# Minibinder design against a Paraburkholderia helix-turn-helix regulator

The target is a helix-turn-helix transcriptional regulator from an unclassified Paraburkholderia, possibly just one domain of it.

Target sequence: MQISLPMRHTAARAICEEKQFEGNSMSIKPKRTTQGPTAALPEPPPPWLDSVLQALEADTTAELSMTDIAVSVNLSKSYFFRIFRRSVGYTPHQWRLRIRIAAAQIDLIELHDGIAQIAQRYGFSDQAHFTRVFRRLVGKTPTSWLANEAPVMTLTT

Starting binder sequence: PPPPPPNPEEDLAVLIEMFGEIAMDILLDVLRTVFKNGKLTREQLRDARDDFIEDFGEMLQEFLN

Structure prediction before any mutation:
């Protein structure tokens, strides 16, 4: 079954949040503002945050301009980046990059497309770039990661 | 209250923070490789350089545009 864009967006976010605990587990150095998306902040999250998160998570090819997003919520770029990072724990570009990798993980399991096709689908310059970013964020190359997830992929329906 | 107007000094501070985050993320990956394997190959160094150039370039282009 192929997951539609909204379903991939939701599943990719869940993978991203899970990997955040695994990807840097040896040094969880809590930033003063890294209470996470679920944490109670001393101040409420900005009212625009949810809509911006949804837009970035749907933008799996990284085509949205961060300038246009900041303008759409009536903020300077610097203020937008600062508040976003404080609220989410990543800069907008880092969050979007992580979502792109998480969506690629879902496609690797479900679509059986070549790694080069998936890299291009998510806006990476080439397969080598995709593989390096994937390895850095996930901890394994796409091929090695698929081998370790083989039990999840053994269902033949 | 409305957000402050654009400020070149604040823009620079944000760029420096983002540069540092990208650099640290890549440095930590390199250090994990060294601790796991006991060495770092020339190819792994080249990959780290290419990752930094690509990630920082994308971020910088998005911030400036």
């Amino acid at each position: 079954m192929q997951i539609s864009l909204p379903m991939r967006h939701t599943a990719a976010r869940a993978i991203c949040e899970e990997k955040q605990f695994e990807g840097n587990s040896m040094s969880i150095k809590p930033k003063r503002t890294t209470q996470g998306p679920t944490a109670a902040l001393p101040e409420p999250p900005p009212p625009w945050l949810d809509s911006v998160l949804q837009a970035l998570e749907a933008d799996t090819t990284a085509e949205l301009s961060m300038t246009d997003i900041a303008v759409s919520v009536n903020l300077s770029k610097s203020y937008f980046f600062r508040i976003f990072r404080r609220s989410v724990g990543y800069t907008p570009h880092q969050w979007r990059l992580r979502i792109r990798i998480a969506a690629a993980q879902i496609d690797l399991i479900e679509l059986h497309d070549g790694i080069a096709q998936i890299a291009q689908r998510y806006g990476f310059s080439d397969q080598a770039h995709f593989t390096r970013v994937f390895r850095r964020l996930v901890g394994k190359t796409p091929t090695s990661w698929l081998a370790n997830e083989a039990p999840v992929m053994t269902l033949t329906t | 209250p409305p957000p402050p107007p654009p400020n070149p000094e604040e823009d620079l501070a944000v760029l420096i923070e983002m540069f540092g985050e990208i650099a640290m993320d890549i440095l930590l990956d390199v250090l994990r490789t060294v601790f796991k394997n006991g060495k770092l190959t020339r190819e792994q160094l080249r990959d780290a350089r290419d990752d930094f150039i690509e990630d920082f370039g994308e971020m910088l282009q998005e911030f400036l545009n």

Every structure and binding outcome described here is computed, not measured.

## p.Leu28Phe

The first mutant places an aromatic ring at Leu28, in the binder's first helix. The starting design has no reliable pose, so no contacts can be assigned to the leucine. The mutant ranks about level and is equally hard to place. The starting design remains the incumbent, the best so far, which only a better mutant replaces.

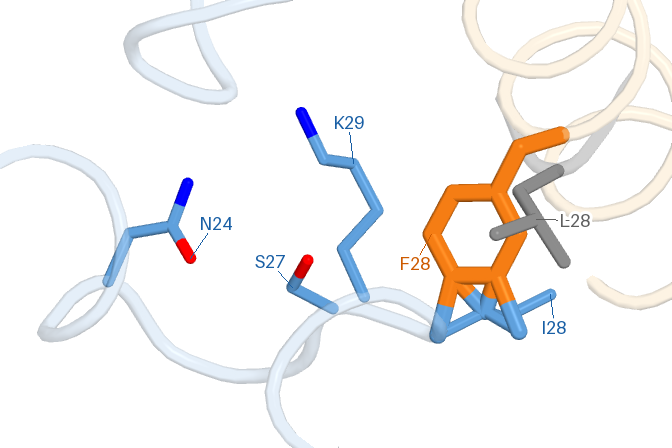
Close-up of p.Leu28Phe, with the old side chain gray, the new one orange, and target Asn24, Ser27, Ile28 and Lys29 blue. Each close-up shows one of several predicted models, with close polar atoms joined by dashes; the description keeps to bonds found in a majority of the models.

## p.Pro4Gln

Pro4, in the binder's N-terminal loop, has no established partner and becomes a flexible, polar glutamine. Predicted binding is essentially unchanged, and the pose stays uncertain.

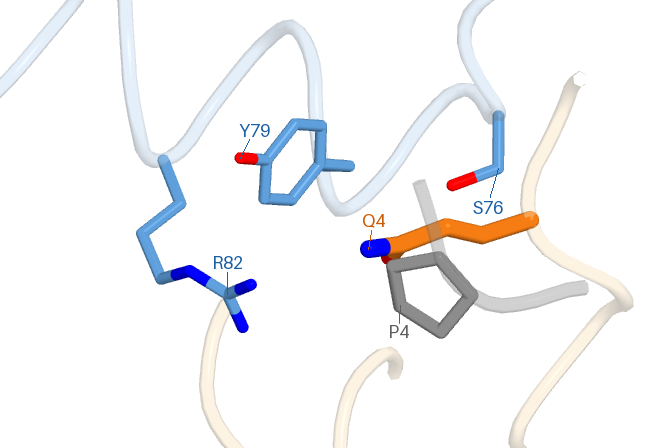
The p.Pro4Gln site with target Ser76, Tyr79 and Arg82.

## p.Pro3Arg + p.Asp29Leu

This mutant adds a positive charge to the binder's loop and removes a negative one from its first helix, at residues whose contacts are unknown. It scores below the incumbent. No dependable pose emerges, but a more positive binder may suit this arginine-rich target poorly.

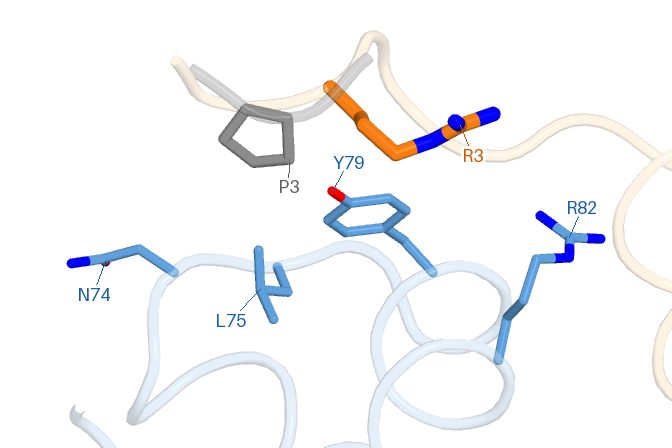
Close-up of p.Pro3Arg with target Asn74, Leu75, Tyr79 and Arg82.

## p.Met18His + p.Phe63Tyr + p.Leu64Ile

Three hydrophobic binder residues without assignable contacts change: Met18 in the first helix and Phe63 in the second become more polar, and Leu64 becomes β-branched. Predicted affinity is lower. The placement remains unresolved, and no single mutation can be blamed.

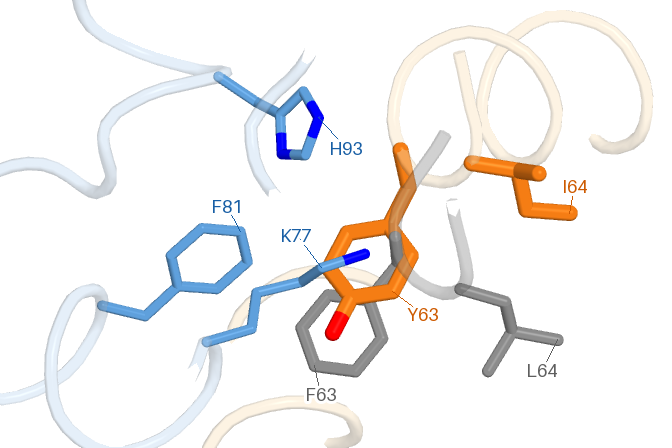
The p.Phe63Tyr and p.Leu64Ile sites with target Lys77, Phe81 and His93, the old binder overlaid on the new pose.

## p.Glu21Asn + p.Asp25Glu + p.Phe63Thr

The binder's first helix loses one acid and lengthens another, while its second loses an aromatic ring. None of these residues has a known partner. The mutant ranks worse, with no trustworthy pose to explain why. Like the previous mutant it replaces Phe63, which suggests, without proving, that the phenylalanine matters.

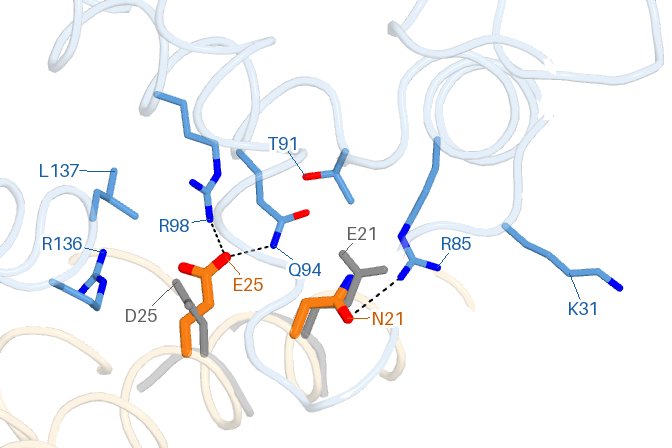
Close-up of p.Asp25Glu and p.Glu21Asn with target residues including Arg85, Gln94, Arg98 and Arg136.

## p.Glu17Asp

Glu17, in the binder's first helix and without defined contacts, is shortened by one methylene but keeps its charge. Predicted binding holds steady, and the docking is still ambiguous.

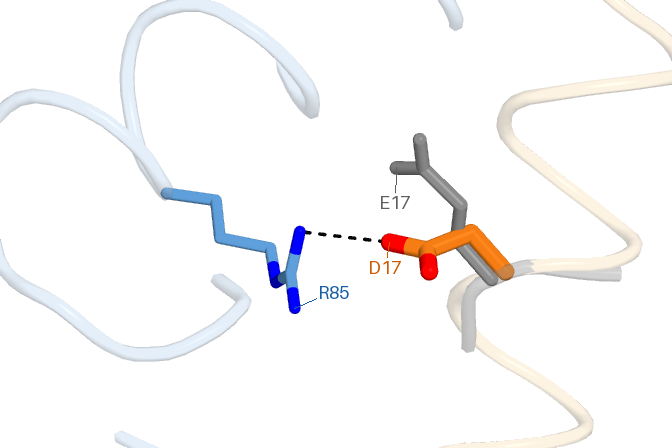
The p.Glu17Asp site with target Arg85.

## p.Asp47Glu

The reverse exchange lengthens Asp47, in the binder's second helix, whose partners are also undetermined. The mutant scores about the same as the incumbent. The extra reach does not settle the pose.

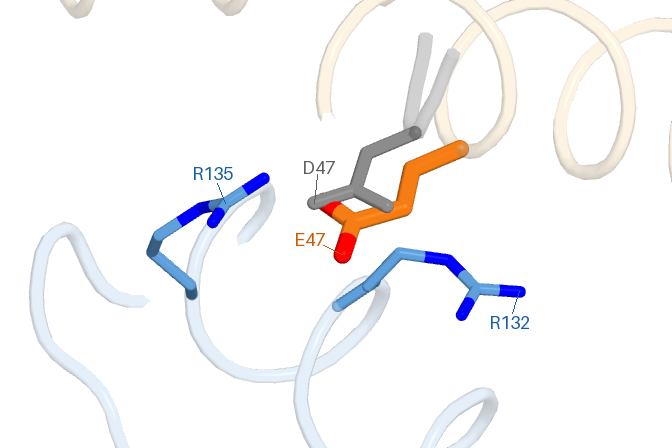
Close-up of p.Asp47Glu with target Arg132 and Arg135.

## p.Ile26Asp

Ile26, a hydrophobic residue in the binder's first helix with no assignable contact, becomes a short acid. Predicted binding is weaker. There is no firm pose to interpret, though lost hydrophobic packing and aspartate's low helix propensity are both plausible causes.

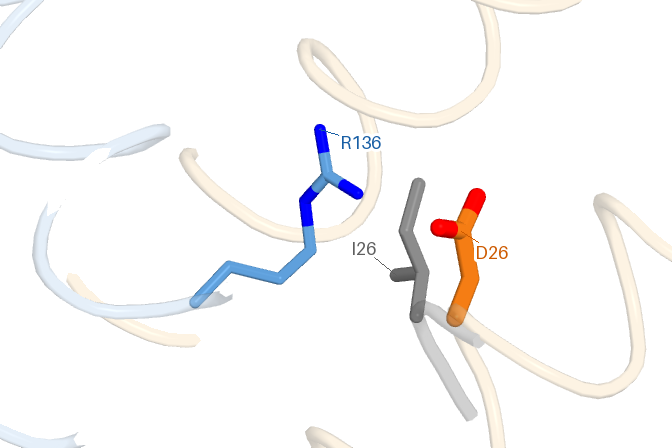
The p.Ile26Asp site with target Arg136.

## p.Pro4Asn

Binder Pro4, still without a known partner in its loop, now becomes asparagine. The mutant ranks alongside the incumbent and has no clear placement. Neither amide makes an evident difference here.

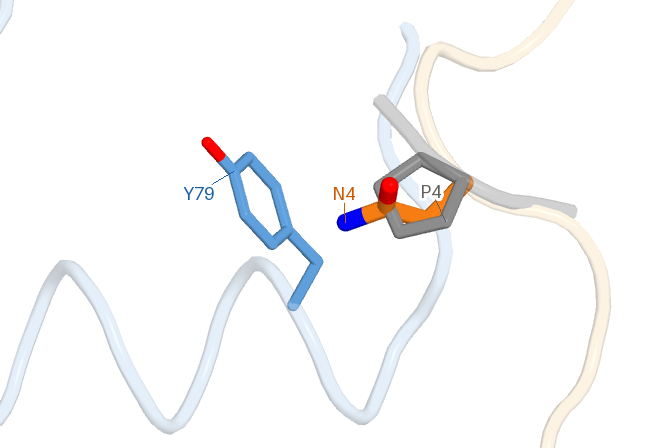
Close-up of p.Pro4Asn with target Tyr79.

## p.Asp50Glu

Asp50, in the binder's second helix, gains a methylene; what it touches is unknown. Predicted affinity is about the same, and the pose remains undetermined.

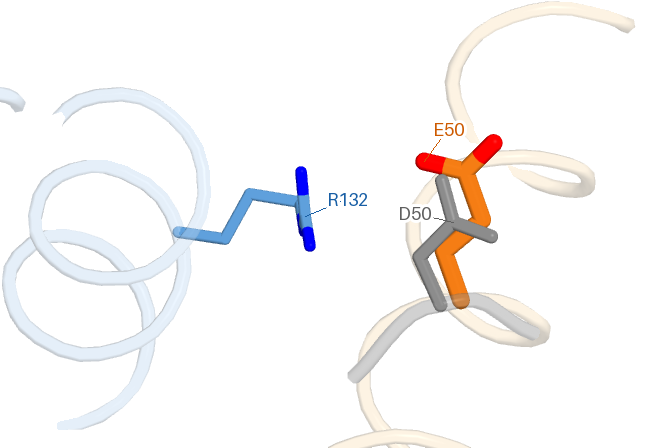
The p.Asp50Glu site with target Arg132.

## p.Lys36Glu + p.Met59Ala

This mutant reverses a charge in the binder's first helix and trims a long side chain in its second. Neither Lys36 nor Met59 has defined contacts. Predicted binding is stronger, and the mutant becomes the incumbent.

The binder now has a credible pose. Its Glu36 forms a salt bridge with target Arg135, and its Ala59 rests against target His93. The acid may turn repulsion into attraction, and the alanine may let the helix sit closer, but their contributions cannot be separated.

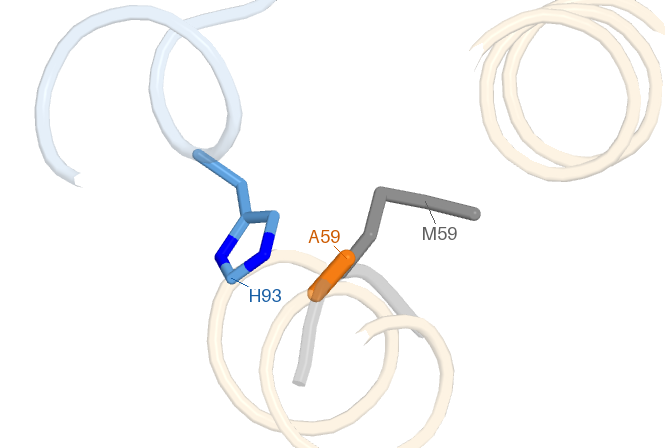
Close-up of p.Met59Ala with target His93.

## p.Leu12Ala

Leu12, in the binder's first helix, makes no persistent contact with the target and is cut back to alanine. The mutant scores level with the incumbent and is set aside. Ala12 likewise has no steady partner, consistent with a position outside the interface. Binder Met18 loses its contact with target Thr91 at no apparent cost.

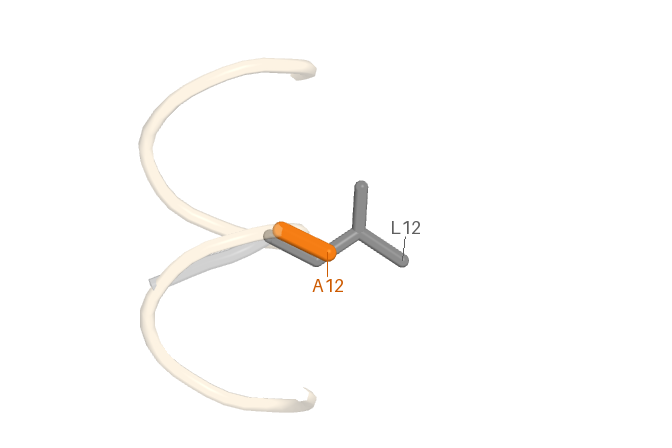
The p.Leu12Ala site, with no target residue close enough to be drawn.

## p.Glu17Trp + p.Glu21Leu

Two acids in the binder's first helix become hydrophobic. Glu17 forms salt bridges with target Arg82 and Arg85, while Glu21 both pairs with Arg85 and lies against it. The mutant ranks worse.

Binder Trp17 lies against target Arg82, and Leu21 against Arg85, but their salt bridges are gone. Elsewhere, binder Asp25 gains a bridge to target Arg136, and binder Glu54 replaces Asp47 as the partner of target Arg132. Packing probably cannot make up for removing both acids from this basic patch.

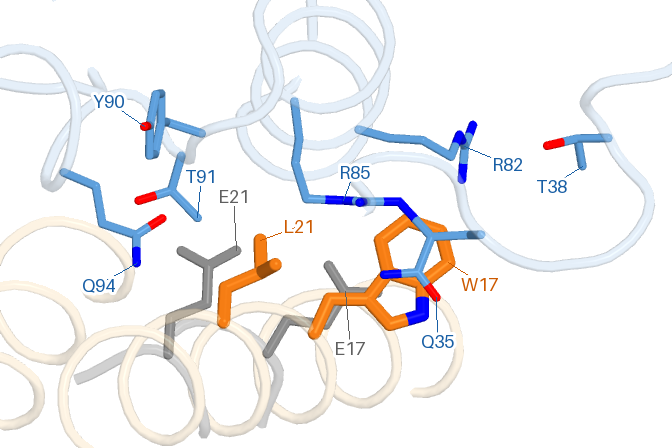
Close-up of p.Glu21Leu and p.Glu17Trp with target residues including Arg82, Arg85 and Gln94.

## p.Met18Gln

Met18, in the binder's first helix, packs against target Phe81 and Thr91. Glutamine is similar in size but polar. With it, predicted affinity is lower.

Gln18 touches the same two residues, yet the binder's second helix shifts its contacts. Its Phe63 leaves target Phe81, Glu58 loses a salt bridge to target Arg100, and Asp55 loses a backbone hydrogen bond with target His93, while Glu62 gains one with target Lys77. An amide probably disrupts the hydrophobic cluster around Phe81.

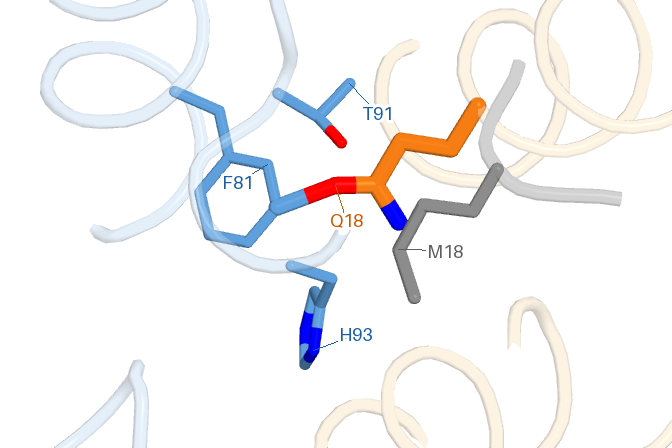
The p.Met18Gln site with target Phe81, Thr91 and His93.

## p.Asp47Asn

Asp47, in the binder's second helix, lies against target Arg132 and forms a salt bridge with it. Asparagine keeps the shape without the charge. Predicted binding is about unchanged, so the aspartate stays. Asn47 retains only the packing, suggesting that this bridge contributes little.

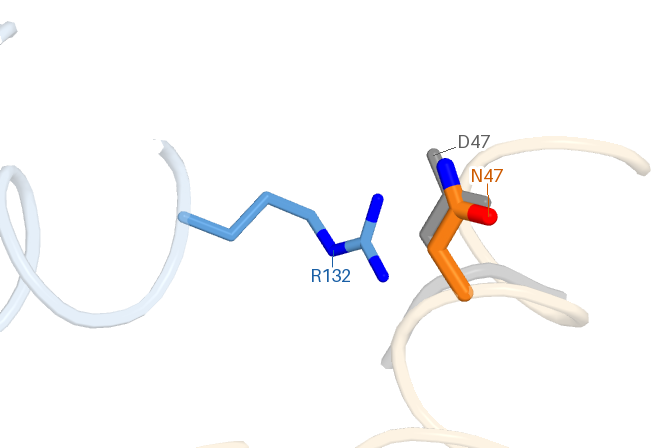
Close-up of p.Asp47Asn with target Arg132.

## p.Asp25Pro

Asp25, in the binder's first helix, forms a salt bridge with target Arg98. Proline removes both the charge and a backbone hydrogen-bond donor. The mutant ranks about even with the incumbent and is not kept.

Pro25 only grazes target Gln94 and Arg136. Binder Asp55 loses its bonds to target His93 and Arg136, and binder Met18 leaves target Thr91. Meanwhile, binder Asp51 settles against target Arg136, and binder Glu62 packs and hydrogen-bonds with target Met66. These gains may offset the losses.

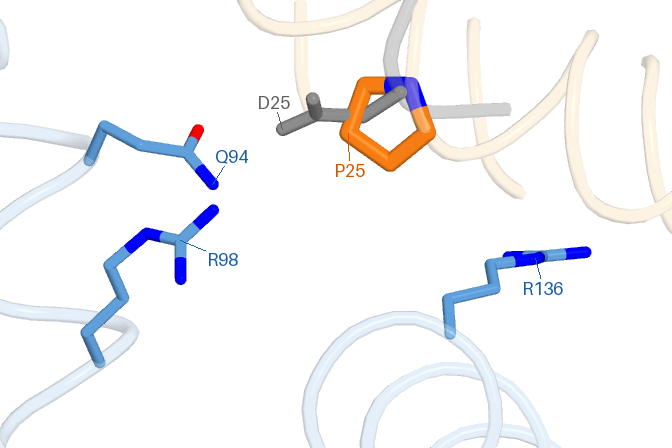
The p.Asp25Pro site with target Gln94, Arg98 and Arg136.

## p.Glu54Ile

Glu54, in the binder's second helix, hydrogen-bonds to target Ser125 and His129 and packs against the histidine. Isoleucine offers a purely nonpolar side chain. The mutant scores above the incumbent and replaces it.

Ile54 keeps only the packing on target His129. A hydrophobic group may cover the ring better, and it avoids the cost of stripping water from a carboxylate, which the hydrogen bonds may not have repaid.

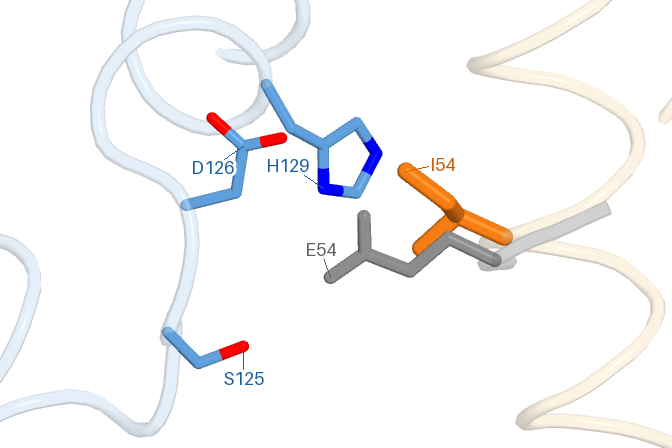
Close-up of p.Glu54Ile with target Ser125, Asp126 and His129.

## p.Asp25Glu

In the current incumbent, binder Asp25 hydrogen-bonds to target Gln94 and pairs with target Arg98. Glutamate extends the acid by one methylene. Predicted affinity is higher, and the mutation is carried forward.

Glu25 bridges both Arg98 and Arg136 of the target, while binder Asp51 gives up its bridge to Arg136. Since proline was tolerated, aspartate probably added little, and the benefit may come from reaching both arginines. This mutation also appeared in the unsuccessful p.Glu21Asn + p.Asp25Glu + p.Phe63Thr mutant, where the other changes or the earlier background may have masked it.

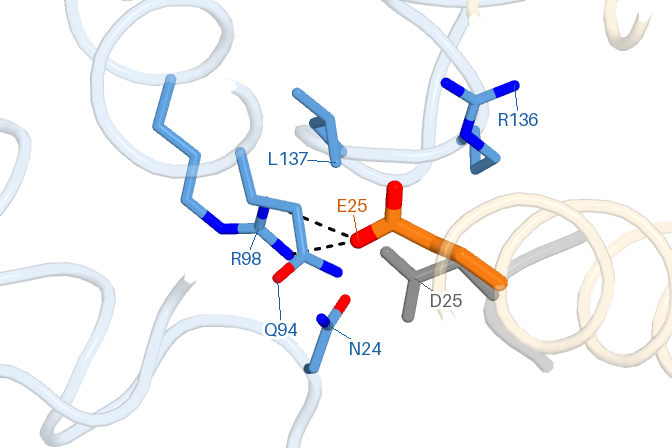
The p.Asp25Glu site with target residues including Gln94, Arg98 and Arg136.

## p.Pro4Leu + p.Pro5Glu + p.Glu21Ala

In the binder's loop, Pro4 brushes target Ser76 and Pro5 has no lasting contact. In its first helix, Glu21 lies against target Arg85 and forms a salt bridge with it. With all three replaced, the mutant ranks better and becomes the incumbent.

Leu4 lightly touches target Leu75, Ser76 and Tyr79, Glu5 skims Ser76, and Ala21 makes a backbone hydrogen bond with target Gln94. Binder Glu25 now also packs on target Arg136. At target His93, binder Glu58 takes over the hydrogen bond from Glu62, which packs there instead.

Alanine may let the helix approach more closely than the larger residues tried at position 21, while binder Glu17 remains to pair with target Arg85. None of the three mutations is tested alone, however.

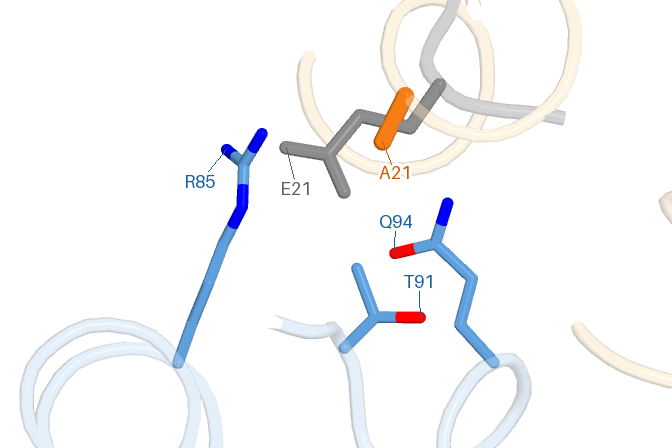
Close-up of p.Glu21Ala with target Arg85, Thr91 and Gln94.

## The resulting design

The overall best design carries p.Pro4Leu + p.Pro5Glu + p.Glu21Ala + p.Asp25Glu + p.Lys36Glu + p.Glu54Ile + p.Met59Ala. It ranks far better than the start, with a confidently predicted interface.

Final binder sequence: PPPLEPNPEEDLAVLIEMFGAIAMEILLDVLRTVFENGKLTREQLRDARDDFIIDFGEALQEFLN

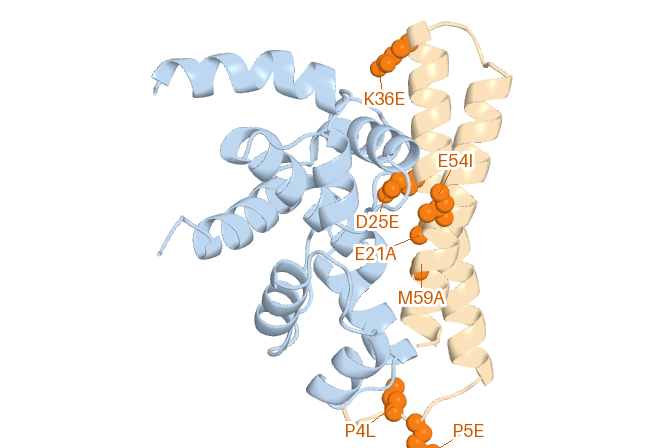
The whole final complex, with the target pale blue, the binder pale orange, and side chains that differ from the start as orange spheres.

## What this target wants from a binder

The predictions favor acids that reach the target's arginines. In the first helix, binder Glu10 pairs with target Arg82, Glu17 with Arg85, Glu25 with Arg98 and Arg136, and Asp29 with Arg135. In the second, binder Asp47 and Asp51 pair with target Arg132, Asp55 with Arg136, Glu58 with Arg100, and Glu62 with Arg96. Glu25 has the most direct support. The charge on Asp47 appears dispensable, and the bridge from binder Glu36 is absent from the final interface.

Between these charges, the predictions favor hydrophobic packing. Binder Val14 and Met18 cover target Phe81, Ile26 lies against Arg136, Ile54 against His129, and Phe63 against Met66 and Lys77. Alanine appears to suit binder positions 21 and 59, facing target Gln94 and His93, though both arrive alongside other mutations.

The predictions argue against a polar residue at binder position 18, aspartate at 26, and large hydrophobic residues at both 17 and 21. With less certainty, they also discourage replacing binder Phe63 or making the binder more positive.